# Shaping an antibody against a MoaD/ThiS family protein

A loop glutamate, with a leucine and an isoleucine as its sequence neighbours, marks this site on a MoaD/ThiS family protein from Tissierellia. The binder is an antibody Fv. All structures and effects here are computational predictions, assessed at the binding interface rather than measured.

Target sequence: MIIKISKVFLYNSDLKGVIELEIKDNTTVNDVIKLLSLDNTDYAMFFINDKIAGKSDMLKNEDTLTILPICDGG

Starting antibody: VH: EVQLVESGGGLVKPGGSLKLSCAASGFDFDYFKMSWVRQSPEKRLEWVATIGQSGRKKYYPDSVKGRFTISRDNAKNTLYLQMSSLRSDDTAIYYCTRNQIGTNRFKYWGQGTILTVSS VL: DIVVTQSPKFMSTSAGDRVSITCKARQDIDDDLNWYQQKPGQSPKLLIYRASNRYTGVPDRFTGSGSGTDFTLTISSVQSEDVADYFCQQDDTKLATFGAGTKLELK

Numbering is sequential along each chain. Each candidate is compared with the reference, the best design so far, and only helpful candidates are carried forward.

## Heavy-chain p.Tyr59Phe and p.Ile101Val

What happens when both side chains are trimmed?

Result: The pair is predicted to be harmful. Heavy-chain Ile101 rests against the target's Leu21, Leu35 and Leu36, while Tyr59 only grazes target Glu20. Valine may reach those leucines less well, but the candidate has no reliable pose to confirm this.

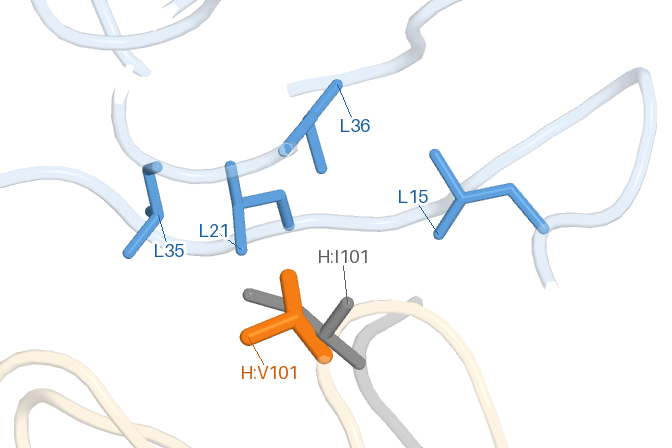
Heavy-chain p.Ile101Val near Leu21, Leu35 and Leu36, with the old side chain gray, the new one orange and target residues blue. In every panel, a dashed line is a polar contact in that particular model; only those that persist from model to model count as bonds in the text.

## Light-chain p.Thr93Ser and p.Leu95Ser

How do two serines fare here?

Result: They are predicted to be harmful. Light-chain Thr93 only brushes the target's Lys16 and Glu20, and Leu95 has no lasting contact. These marginal roles do not explain why the candidate's placement becomes uncertain.

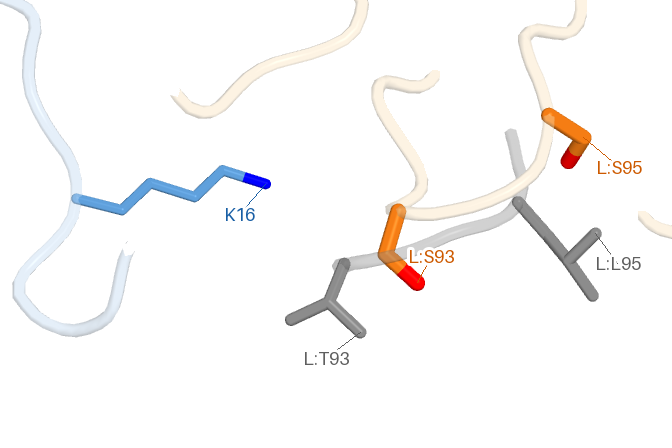
Light-chain p.Thr93Ser and p.Leu95Ser with target Lys16.

## Heavy-chain p.Ile101Thr and p.Gly102Ala

What do a hydroxyl and a methyl do to this loop?

Result: The predicted effect is harmful, and no dependable pose emerges. Threonine may be too polar for the target's leucines, or alanine may crowd target Val18, Ile19 and Glu20, which the glycine skims.

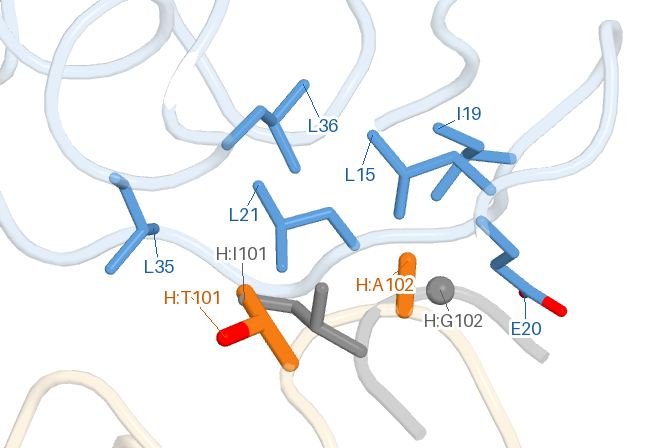
Heavy-chain p.Ile101Thr and p.Gly102Ala near target Ile19, Glu20 and Leu21.

## Heavy-chain p.Tyr31Trp and p.Gln100Asn

What about a larger ring and a shorter amide?

Result: This is predicted to be helpful, and becomes the reference. Where tyrosine lies against the target's Leu35, tryptophan also covers Leu21, Ile23, Lys24 and Thr27. Asparagine keeps the hydrogen bond to target Asp14, though heavy-chain Lys107 loses its salt bridge there. Broader nonpolar coverage plausibly helps, but neither substitution is tested alone.

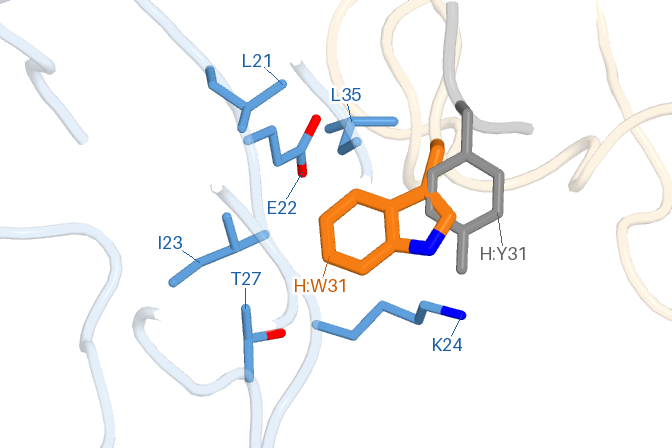
Heavy-chain p.Tyr31Trp with target Leu21, Ile23, Lys24, Thr27 and Leu35.

## Heavy-chain p.Asp30Gly and p.Ile101Leu

What follows from removing an acid and moving a branch?

Result: The combination is predicted to be harmful. Glycine gives up the aspartate's packing and salt bridge with the target's Lys24. Leucine keeps contact with target Leu35 but not Leu15.

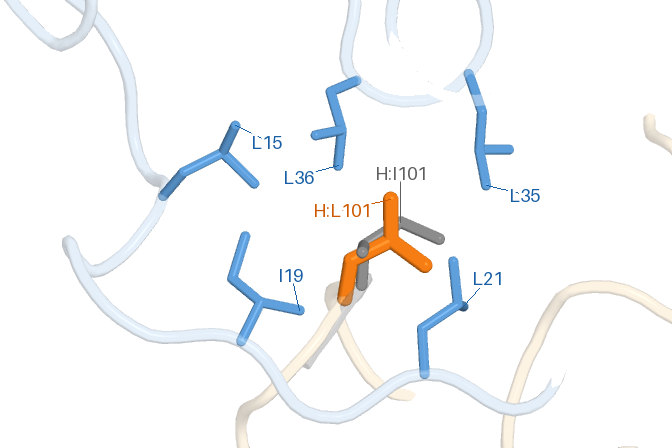
Heavy-chain p.Ile101Leu near target Leu15 and Leu35.

## Heavy-chain p.Asp30Leu and light-chain p.Tyr49Val

How do two aliphatic replacements compare?

Result: They are predicted to be harmless, with no clear gain. Leucine still leans on the target's Lys24 without a salt bridge, suggesting that the charge is dispensable. Valine retains target Asp14 but lets go of Ser13.

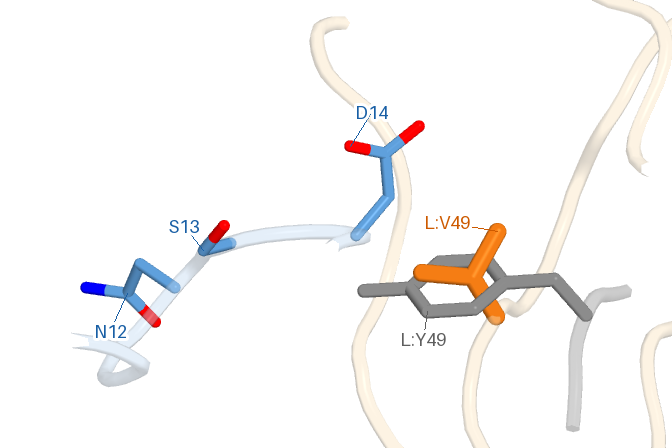
Light-chain p.Tyr49Val beside target Ser13 and Asp14.

## Heavy-chain p.Gly52Leu and p.Arg56Gly

What if bulk moves along this loop?

Result: The shift is predicted to be harmful. Leucine adds contact with the target's Glu20 and Glu22, but removing the arginine costs a salt bridge to Glu22. Nonpolar contact may be poor compensation beside these acids.

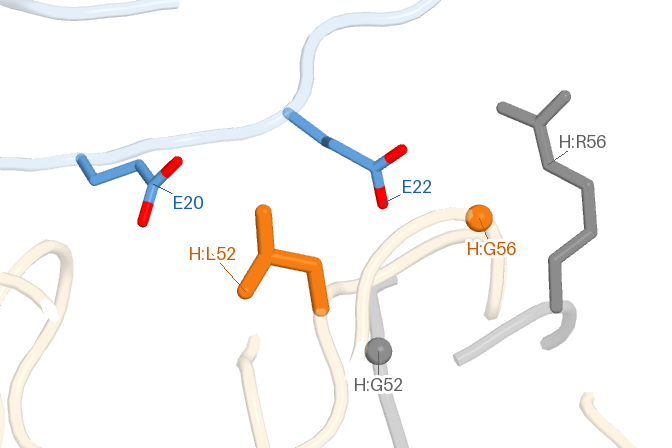
Heavy-chain p.Gly52Leu and p.Arg56Gly with target Glu20 and Glu22.

## Heavy-chain p.Asp30Phe and p.Ile101Leu

What does an aromatic ring do alongside this leucine?

Result: The pair is predicted to be helpful, and becomes the reference. Phenylalanine trades the salt bridge for contact across the target's Glu22, Ile23 and Lys24, while leucine again keeps Leu35 and drops Leu15. The earlier glycine candidate differs only at heavy-chain position 30, so the ring accounts for the gap between them.

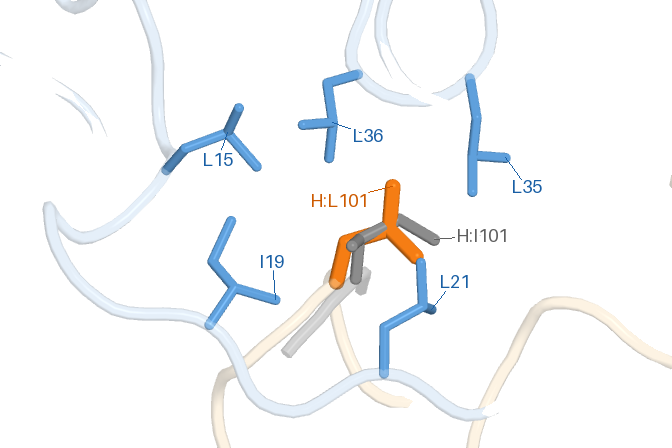
Heavy-chain p.Ile101Leu among target Leu21, Leu35 and Leu36.

## Heavy-chain p.Gln53Arg and light-chain p.Arg50Glu

What comes of adding one positive charge and reversing another?

Result: This is predicted to be very harmful, leaving no trustworthy pose. In the reference, heavy-chain Gln53 hydrogen-bonds with the target's Glu22, and light-chain Arg50 with the backbone of target Leu15. Glutamate cannot donate that second bond and may repel target Asp14.

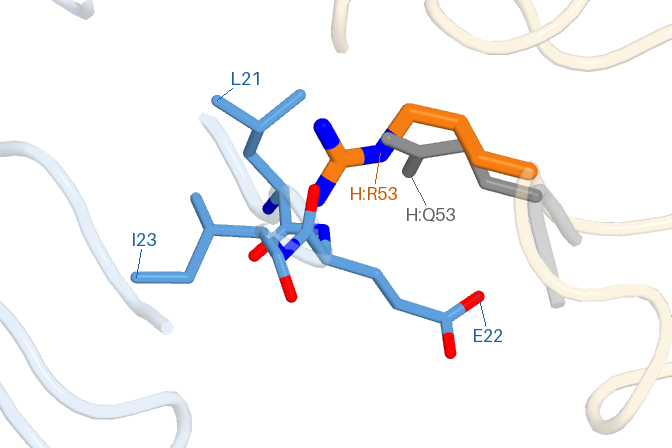
Heavy-chain p.Gln53Arg, laid onto the earlier design's pose, near target Glu22.

## Heavy-chain p.Arg105Met and light-chain p.Tyr49Ser

How does the target's Asp14 take to these neighbours?

Result: They are predicted to be helpful, giving a new reference. Methionine lies against Asp14 in place of arginine's hydrogen bond to its backbone. Serine largely withdraws, and light-chain Arg50 gains contact with Asp14. A better fit is plausible, though the credit cannot be divided.

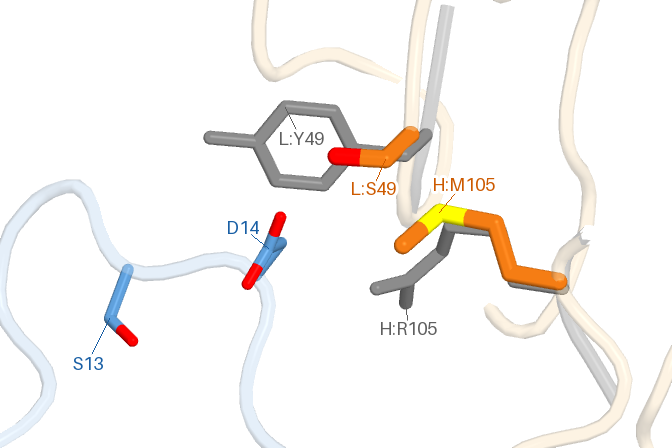
Light-chain p.Tyr49Ser and heavy-chain p.Arg105Met beside target Ser13 and Asp14.

## Heavy-chain p.Gly52Arg and p.Thr103Gly

What if one glycine is replaced and another introduced?

Result: The exchange is predicted to be harmless, no more. Arginine forms salt bridges with the target's Glu20 and Glu22, but heavy-chain Gln53 and Arg56 lose their bonds to Glu22. Glycine also forfeits contact with target Lys16. Gains and losses appear to cancel.

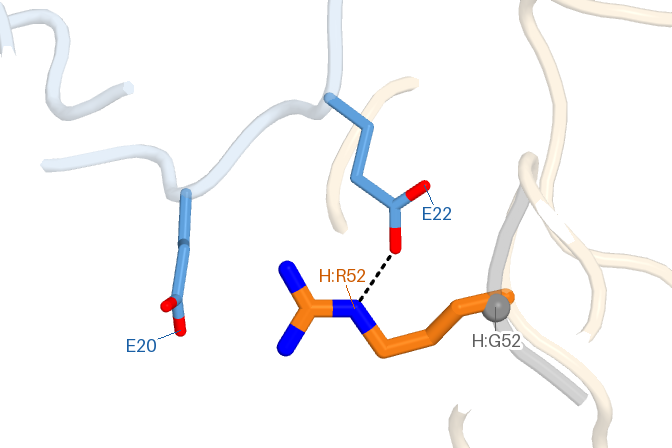
Heavy-chain p.Gly52Arg with target Glu20 and Glu22.

## Heavy-chain p.Phe32Thr and p.Leu101Met

How do a smaller residue and a more flexible one perform?

Result: The predicted effect is severely harmful. Methionine meets the target's Leu35 and Leu36 just as leucine does, and threonine loses only a faint touch on Leu35. The contacts do not explain so large a drop.

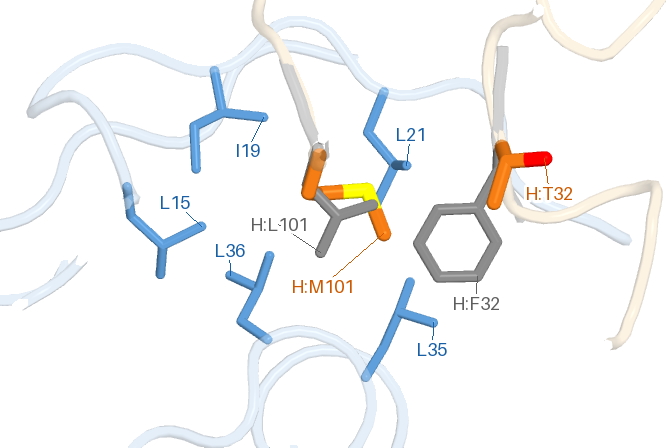
Heavy-chain p.Leu101Met and p.Phe32Thr near target Leu35 and Leu36.

## Heavy-chain p.Ser54Tyr and light-chain p.Tyr55His

What do these rings change?

Result: They are predicted to be harmless, leaving the reference in place. Tyrosine swaps serine's hydrogen bonds to the target's Glu22 for packing and a bond to the backbone of target Ile23. Heavy-chain Arg56 loses its salt bridge, and histidine scarcely reaches target Asp14.

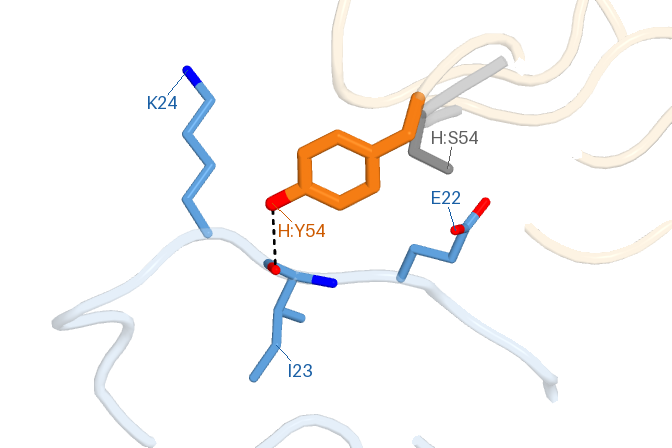
Heavy-chain p.Ser54Tyr beside target Glu22, Ile23 and Lys24.

## Heavy-chain p.Gly52Lys and p.Thr103Asp

What happens with charges opposite to the target's?

Result: The candidate is predicted to be harmful. Lysine pairs with the target's Glu20, but aspartate, like threonine, merely rests against target Lys16. Heavy-chain Phe30, Trp31 and Gln53 each lose a contact, perhaps outweighing the new salt bridge.

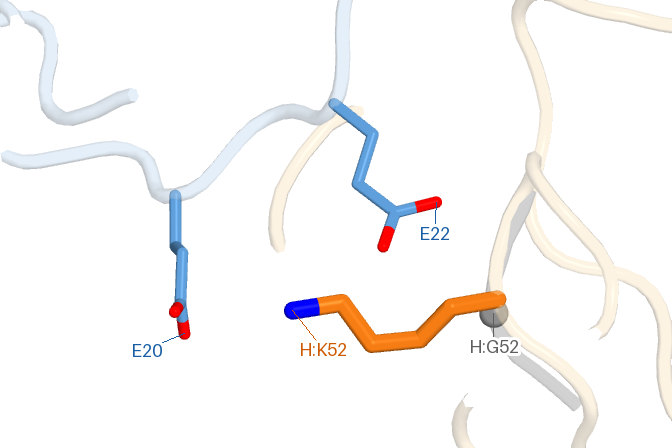
Heavy-chain p.Gly52Lys with target Glu20 and Glu22.

## Heavy-chain p.Phe30Leu and light-chain p.Arg50Tyr

What if one chain gives up a ring and the other gains one?

Result: This is predicted to be strongly harmful. Leucine keeps the target's Lys24 but not Glu22 or Ile23. Tyrosine bonds to the backbone of target Asp14 instead of Ser13 and Leu15, while heavy-chain Asn100 and Met105 lose contacts with Asp14. Both ends of the site seem to suffer.

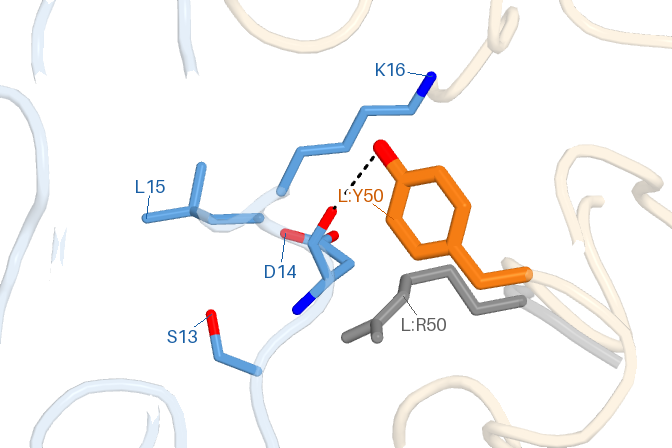
Light-chain p.Arg50Tyr near target Ser13, Asp14, Leu15 and Lys16.

## Heavy-chain p.Arg56His and light-chain p.Ser49Lys

How does relocating a positive charge play out?

Result: The move is predicted to be harmful. Histidine drops the salt bridge to the target's Glu22. Lysine makes one with target Asp14, but apparently displaces heavy-chain Asn100, heavy-chain Met105 and light-chain Arg50 from their contacts there.

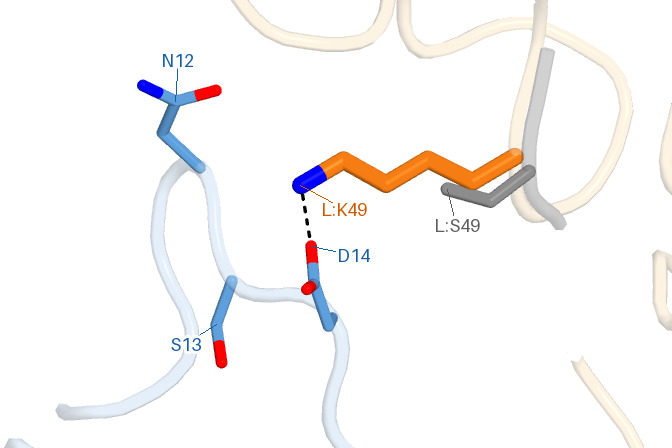
Light-chain p.Ser49Lys beside target Asp14.

## Heavy-chain p.Gln53Glu and light-chain p.Asp32Glu

What is the effect of two glutamates?

Result: They are predicted to be harmful. Light-chain Glu32 preserves a salt bridge to the target's Lys16. Heavy-chain Glu53 keeps its hydrogen bonds but brings negative charge close to target Glu22, a likely penalty.

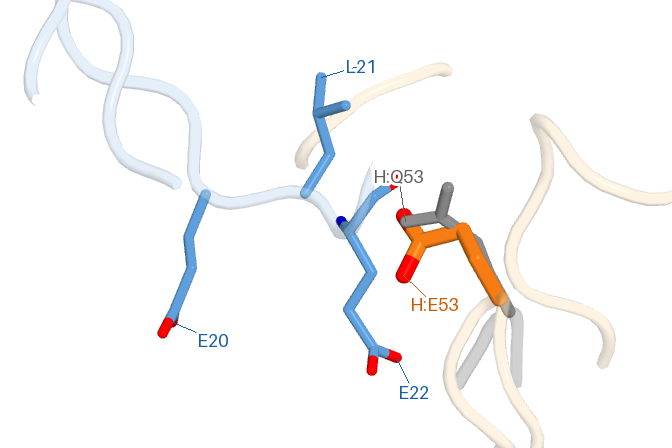
Heavy-chain p.Gln53Glu near target Leu21 and Glu22.

## Heavy-chain p.Gln53Glu and p.Leu101Ile

How does that glutamate fare with isoleucine restored?

Result: The pairing is predicted to be harmful. Isoleucine keeps the target's Leu35 and Leu36. Glutamate again approaches target Glu22, and in both candidates carrying it, heavy-chain Trp31 loses target Leu21. This implicates the acid without isolating it.

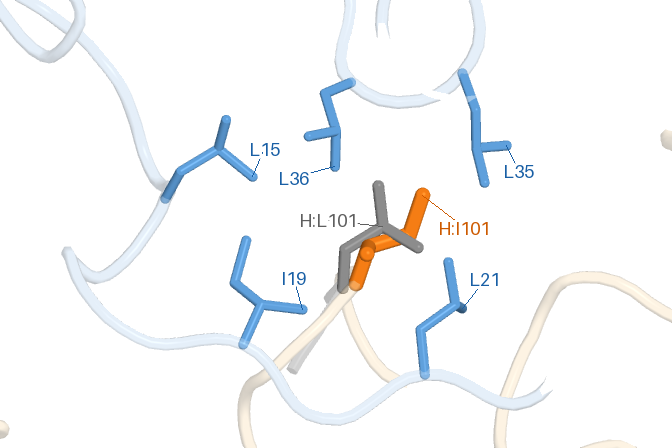
Heavy-chain p.Leu101Ile near target Leu35 and Leu36.

## What does this target want from a binder?

The best design carries heavy-chain p.Asp30Phe, p.Tyr31Trp, p.Gln100Asn, p.Ile101Leu and p.Arg105Met, with light-chain p.Tyr49Ser. It is predicted to be far better than the start, with moderate confidence in its interface.

Final antibody: VH: EVQLVESGGGLVKPGGSLKLSCAASGFDFFWFKMSWVRQSPEKRLEWVATIGQSGRKKYYPDSVKGRFTISRDNAKNTLYLQMSSLRSDDTAIYYCTRNNLGTNMFKYWGQGTILTVSS VL: DIVVTQSPKFMSTSAGDRVSITCKARQDIDDDLNWYQQKPGQSPKLLISRASNRYTGVPDRFTGSGSGTDFTLTISSVQSEDVADYFCQQDDTKLATFGAGTKLELK

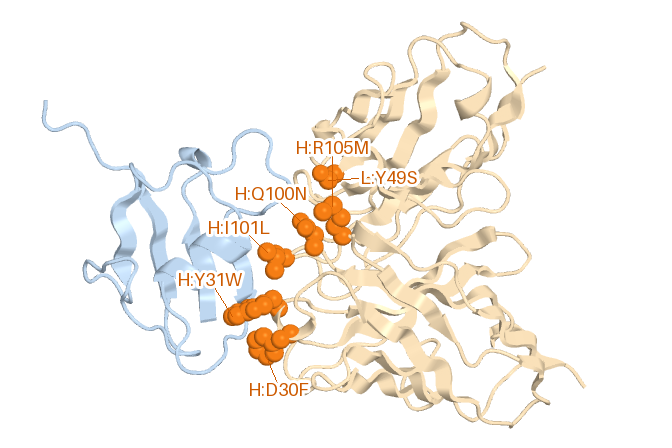
The whole final complex, with the target pale blue, the binder pale orange and side chains that differ from the start as orange spheres.

The predictions favor broad aromatic side chains at heavy-chain positions 30 and 31, covering the target from Leu21 to Lys24, and a branched hydrophobic residue at heavy-chain 101 against target Leu35 and Leu36.

Around target Glu22, they favor neutral hydrogen bonding from heavy-chain Gln53 and positive charge from Arg56. Target Asp14 is held by heavy-chain Asn100, Met105 and Lys107, with light-chain Arg50 bonding to the neighbouring backbone. Target Lys16 pairs with light-chain Asp32 and Asp91.

Since substitutions come in pairs, the cautions are inferences: avoid an acid at heavy-chain 53, shorter side chains at heavy-chain 101, replacing light-chain Arg50, and new salt bridges that cost existing contacts.